User: Here are a bacterial YgjP-like metallopeptidase domain-containing protein and a nanobody designed against it. How does the nanobody sit?

Target: MSKWKDKYEFKKEVVKYADKLDVTFKRISVRPMSRKWASCSTDGNLNFNDELIEMDKKLGRYVIVHELLHFHYPNHGKLWKSLMRAYLGDYEKLEKQLKSISCR

Starting nanobody: QVQLVESGGGLVQAGGSLRLSCGASGTTLSGNNVGWYRQASGKQRELVASIAIGDETYYADSVKGRFTISRDNAKNTVYLQMNSLKPEDTAVYYCKASTNRGGRRYTYWGQGTQVTVSS

Folding the sequences together gives this model.
Amino acid sequence: MSKWKDKYEFKKEVVKYADKLDVTFKRISVRPMSRKWASCSTDGNLNFNDELIEMDKKLGRYVIVHELLHFHYPNHGKLWKSLMRAYLGDYEKLEKQLKSISCR
Amino acid sequence: QVQLVESGGGLVQAGGSLRLSCGASGTTLSGNNVGWYRQASGKQRELVASIAIGDETYYADSVKGRFTISRDNAKNTVYLQMNSLKPEDTAVYYCKASTNRGGRRYTYWGQGTQVTVSS
Repeated sequence: MSKWKDKYEFKKEVVKYADKLDVTFKRISVRPMSRKWASCSTDGNLNFNDELIEMDKKLGRYVIVHELLHFHYPNHGKLWKSLMRAYLGDYEKLEKQLKSISCR
Repeated sequence: QVQLVESGGGLVQAGGSLRLSCGASGTTLSGNNVGWYRQASGKQRELVASIAIGDETYYADSVKGRFTISRDNAKNTVYLQMNSLKPEDTAVYYCKASTNRGGRRYTYWGQGTQVTVSS
């Protein structure tokens, strides 16, 4: 199990995936959030729950790819699912793990 | 028609410095995420440094502390200041700009500028 060193490492991973997925963003914030792991404003402000920093990197990557793909694919259709699998493998396992963890 | 033009590459001895410029026409770089990428012979193109629309900057681990990305909106130009250059920094350096307009994403690449660092 590998963990994030800090918020900067997490933000770098977001930038790396945004580059791979051709997503343009304005800002990345890693901050306290309630009842959500991530969000994106219409202005391109990406927000990630700071609890993700304390988790296995695979869970953080799931949230990153999930959020970024919605820039191109607003629904969880076949293409979205196919891309999730391509980048994350068995992402449904990660989704279940993340649902078992309560947000603050 | 959007055009990005890199300049400032060249041959420099190890330990030296170069400043790359990415000038734009047909778009404003202040409204774009801008990144510097490099591609060494036989390798994949890699992100070196980027500056987001909101001015937050990011650097690859291999260049952090040595390279600085900056934006001059009055000149519509993005710079990469490269200090303490190493032979491993030898590559073609590319500027990439991206923006969303009217719900569409637009991406532009420059043609690249060669940086060669000799020992």

Reply: Its CDR2 and nearby framework face the target's helix around K12, V15 and D19, while all three CDRs reach the following loop, D22 to K26. Numbering is sequential along each chain, not an antibody scheme. Every structure and binding verdict here is computed, not measured. Each trial alters the reference, the best design so far.

User: Nanobody Y58 rests on target K11 and V15, K96 salt-bridges target D19, and S98 hydrogen-bonds target T24. Does Y58→A + K96→N + S98→Q compromise binding?

Reply: Yes, severely, in the prediction, and no reliable pose emerges. Losing an aromatic ring and a charge pair could both matter.

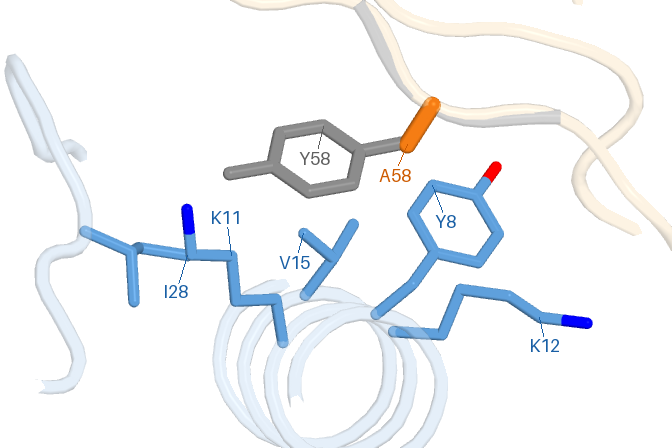
Y58→A overlaid near target K11 and V15, with the old side chain gray, the new orange and target residues blue. These views use one predicted model apiece and draw its polar contacts as dashes; the description keeps to bonds found in a majority of the models.

User: In CDR3, T99 grazes target T24, and R105 brushes D22 to T24 and H72. Explain what T99→I + R105→W does.

Reply: It impairs predicted binding and leaves the placement uncertain. Such light original contacts don't explain why.

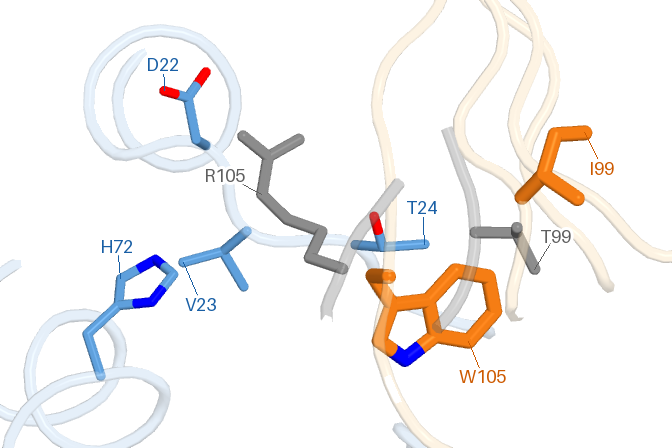
T99→I + R105→W overlaid near target D22, T24 and H72.

User: CDR2's A52 lies against target F25. How does A52→E + R105→N compare with the reference?

Reply: It matches the reference closely in predicted affinity. E52 only skims target V15 and I28, while N105 settles against T24, so small gains and losses may cancel. Neither change is kept.

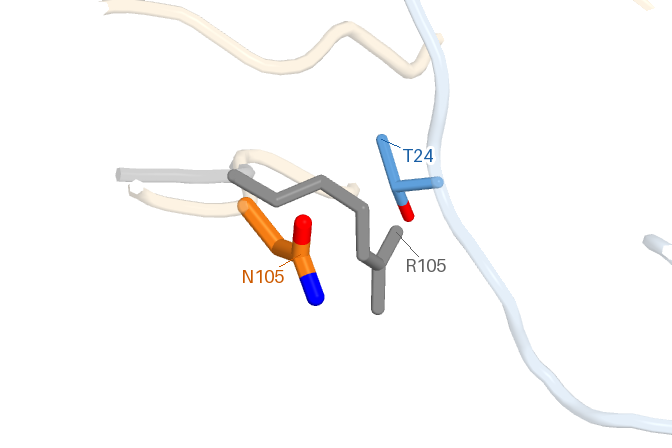
R105→N beside target T24.

User: CDR1's N33 touches target T24 and hydrogen-bonds the F25 backbone. Is binding enhanced by N33→P?

Reply: No, predicted binding is greatly diminished, with no dependable pose. Proline cannot donate that bond, and its rigid ring may distort the nanobody's backbone.

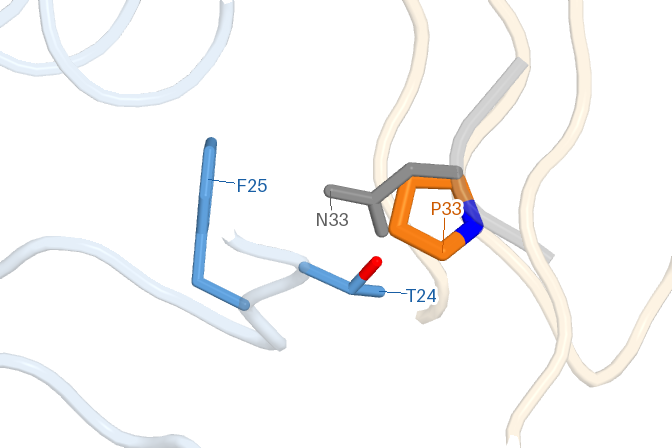
N33→P overlaid near target T24 and F25.

User: CDR2's G54 makes a backbone-to-backbone hydrogen bond with target K26. Would I regret ordering N33→L + G54→K + S98→I?

Reply: Probably; predicted binding gets much worse, and the complex is unresolved. All three positions bonded to the same target loop, and replacing glycine may strain CDR2, but no single change can be blamed.

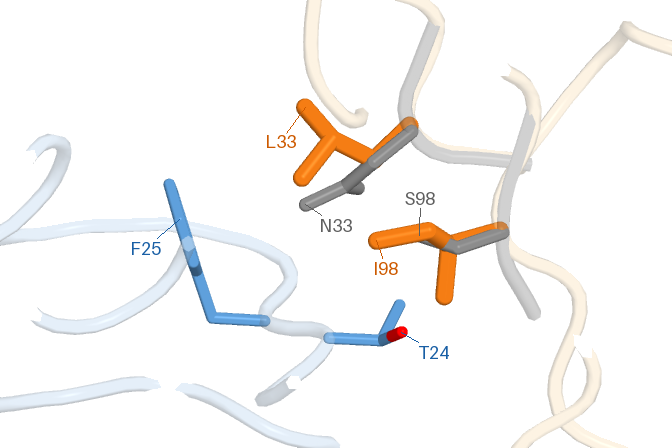
N33→L and S98→I overlaid near target T24 and F25.

User: Does N33→R + S98→R + R105→K, at three positions bordering target T24, make association less stable?

Reply: Yes, far less stable in the model, which finds no convincing arrangement. Two long, charged arginines may be hard to accommodate against that loop.

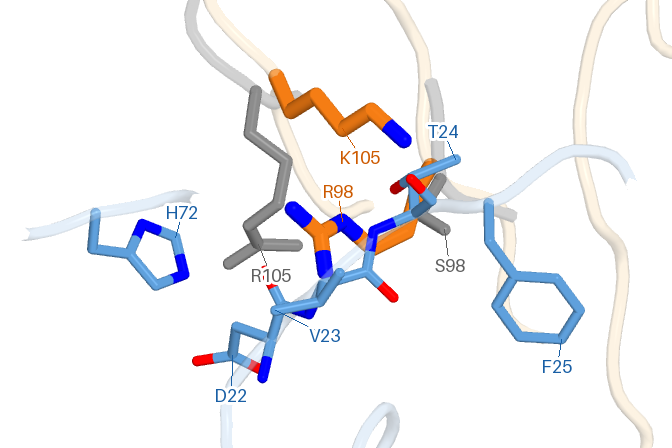
S98→R and R105→K overlaid near target D22 to F25 and H72.

User: Does Y58→N + K96→R, replacing the contacts with target K11, V15 and D19, compromise binding?

Reply: Yes, predicted binding drops sharply, without a trustworthy pose. Arginine keeps the positive charge, so the missing ring or the different reach at 96 may be responsible.

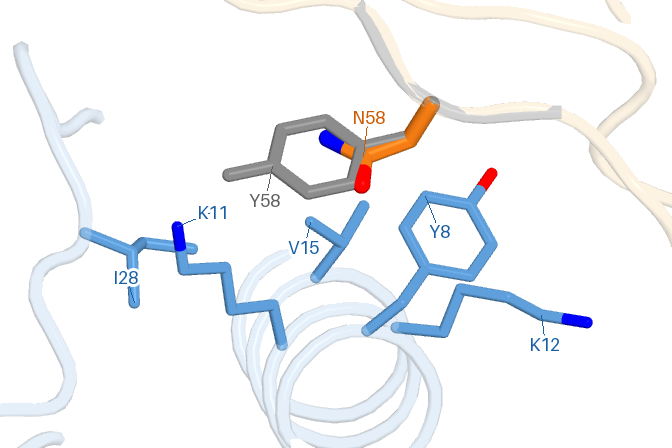
Y58→N overlaid near target K11 and V15.

User: Explain what Y58→N + S98→I + T99→R does, altering the helix-facing tyrosine and two neighbors of target T24.

Reply: It badly impairs predicted binding, and no placement is secure. Every trial shrinking Y58 has fared poorly, suggesting the ring matters, though none isolates it.

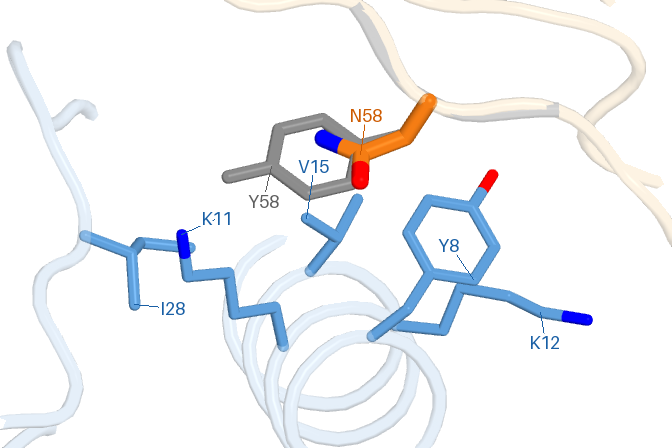
Y58→N overlaid near target K11, K12 and V15.

User: How does S98→H alone, replacing the serine bonded to target T24, compare in affinity?

Reply: It far outperforms the reference in the prediction and replaces it. H98 lies along target D22, V23 and T24, bonding to T24 through both side chain and backbone. Imidazole probably suits this loop by adding surface while still hydrogen-bonding. Nanobody E56 also trades its salt bridge with target K11 for contacts with R27 and I28.

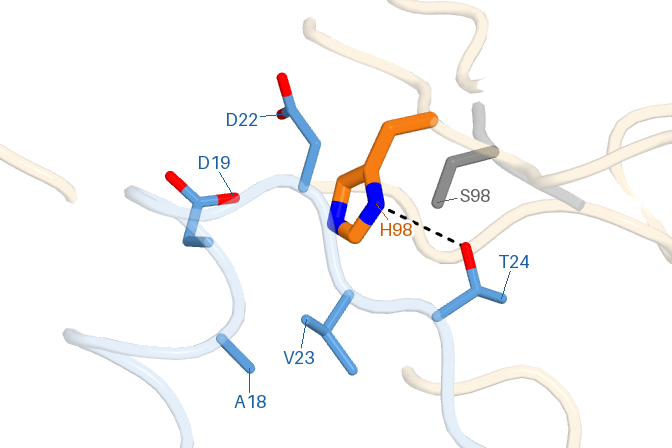
S98→H beside target D22, V23 and T24.

User: CDR1's G31 has no steady contact, N33 holds target T24 and F25, and CDR2's I53 touches T24. Is binding enhanced by G31→D + N33→A + I53→V?

Reply: No, predicted binding is diminished. All three new residues merely graze the target loop, the bond to its F25 backbone disappears, and nanobody Y58 loses contact with F25. The smaller side chains at 33 and 53 probably loosen the fit.

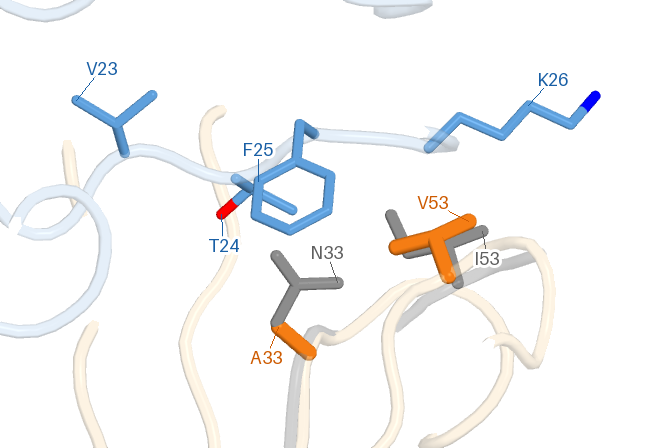
N33→A and I53→V beside target T24, F25 and K26.

User: Would I regret ordering N33→D, at the residue bonded to the target's F25 backbone?

Reply: Probably; predicted binding gets far worse. The nanobody adopts another pose, with D33 bonding to target S102. Aspartate lacks asparagine's amide donor, and its charge may be unwelcome near target D19.

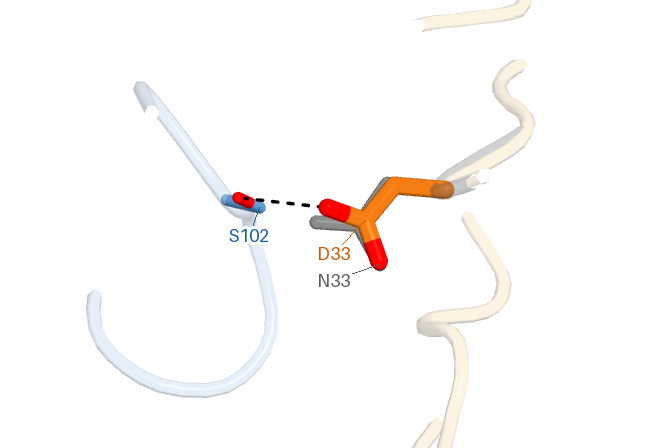
N33→D beside target S102.

User: Nanobody E56 touches target R27 and bonds to the I28 backbone, CDR3's T107 bonds to D22, and G31 is free. Does G31→D + E56→D + T107→V make association less stable?

Reply: No, modelled association becomes more stable, and this becomes the reference. D56 salt-bridges target R27, nanobody G54 gains a backbone bond to R27, V107 rests on D22, and D31 skims T24. The shorter acid may position its charge better, but the credit cannot be divided.

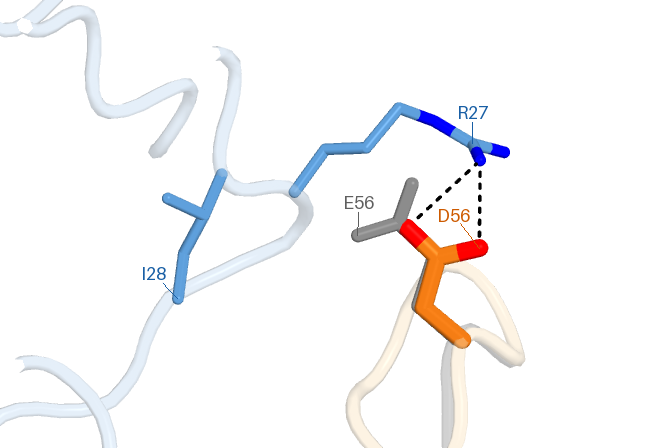
E56→D beside target R27 and I28.

User: N33 still holds target T24 and F25, and the backbone of CDR2's Y59 bonds to target Y8. Does N33→M + Y59→H compromise binding?

Reply: No, it's a predicted improvement, and both changes carry forward. M33 nestles against target V15, A18, D19 and F25, while H59 has no steady contact. Nanobody L47 now meets target K16 and K20, and S50 bonds to D19, although the salt bridge and backbone bond to R27 go. Flexible methionine plausibly fills a largely nonpolar patch between helix and loop, though Y59→H may contribute.

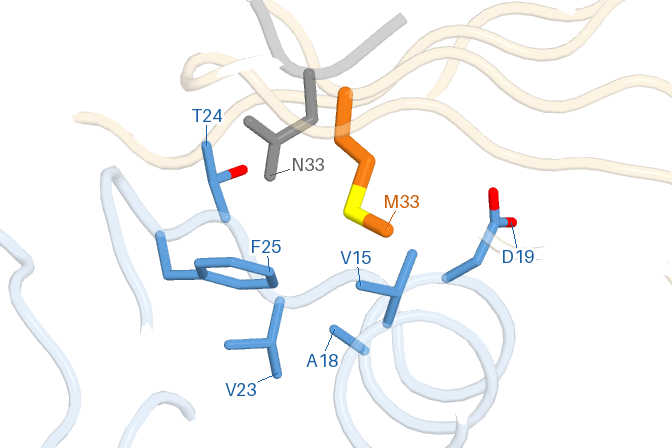
N33→M beside target V15, A18, D19 and F25.

User: Nanobody D31 now lacks any steady target contact. Explain what D31→P does.

Reply: It greatly impairs predicted binding, leaving no credible pose. Contacts don't explain this; proline may reshape CDR1 and displace M33.

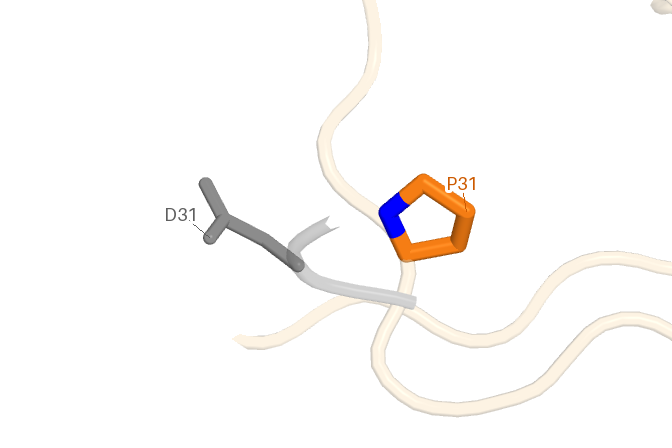
D31→P overlaid, with no target residue close enough to draw.

User: CDR2's S50 bonds to target D19, and Y58 lies along K12, V15 and K16. How does S50→F + Y58→W compare in affinity?

Reply: It falls far short of the reference in the prediction, with its position unsettled. Phenylalanine cannot make serine's bond, and two enlarged side chains may crowd the helix.

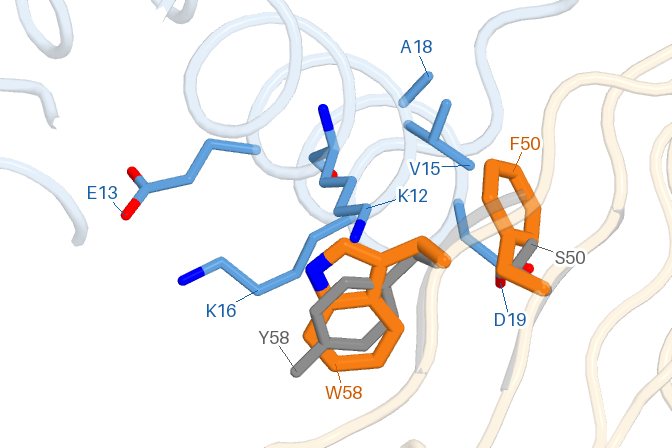
S50→F + Y58→W overlaid near target K12, V15, K16 and D19.

User: H98 contacts target D19, D22 and V23, bonding to the V23 backbone, while CDR3's N100 bonds to D22 and T24. Is binding enhanced by H98→F + N100→T?

Reply: No, predicted binding is heavily diminished, and no pose is well supported. Phenylalanine keeps a ring but loses the bonding nitrogens, and threonine may not reproduce asparagine's network.

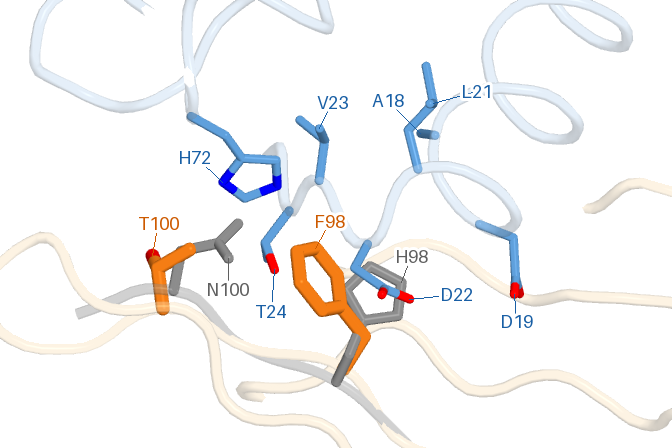
H98→F + N100→T overlaid near target D19, D22, V23 and T24.

User: Which design is best overall, and what does this target want?

Reply: The best carries G31→D + N33→M + E56→D + Y59→H + S98→H + T107→V. It is predicted to bind far better than the start, with a confidently modelled interface.

Final nanobody: QVQLVESGGGLVQAGGSLRLSCGASGTTLSDNMVGWYRQASGKQRELVASIAIGDDTYHADSVKGRFTISRDNAKNTVYLQMNSLKPEDTAVYYCKAHTNRGGRRYVYWGQGTQVTVSS

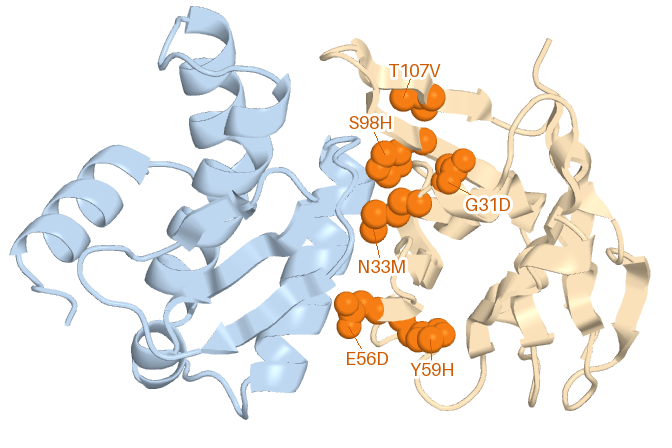
The final complex, with the target pale blue, the nanobody pale orange and changed side chains as orange spheres.

The predictions favor polar partners around target D19: nanobody Y37 and S50 for hydrogen bonds, and K96 for salt bridges to both D19 and D22. Along the target's D22 to T24 loop, they favor hydrogen-bonding side chains, N100 and above all H98, the only gain traced to a single change.

Nonpolar contact completes the fit, with nanobody M33 against target V15, A18 and F25, and Y58 and L47 along the helix. Nanobody G54 keeps its backbone bond to target K26.

The predictions argue against proline at nanobody positions 31 or 33 and aspartate at 33. Less certainly, since these changes came in combinations, they disfavor resizing Y58, adding bulk at 50, and placing a purely hydrophobic side chain or arginine at 98.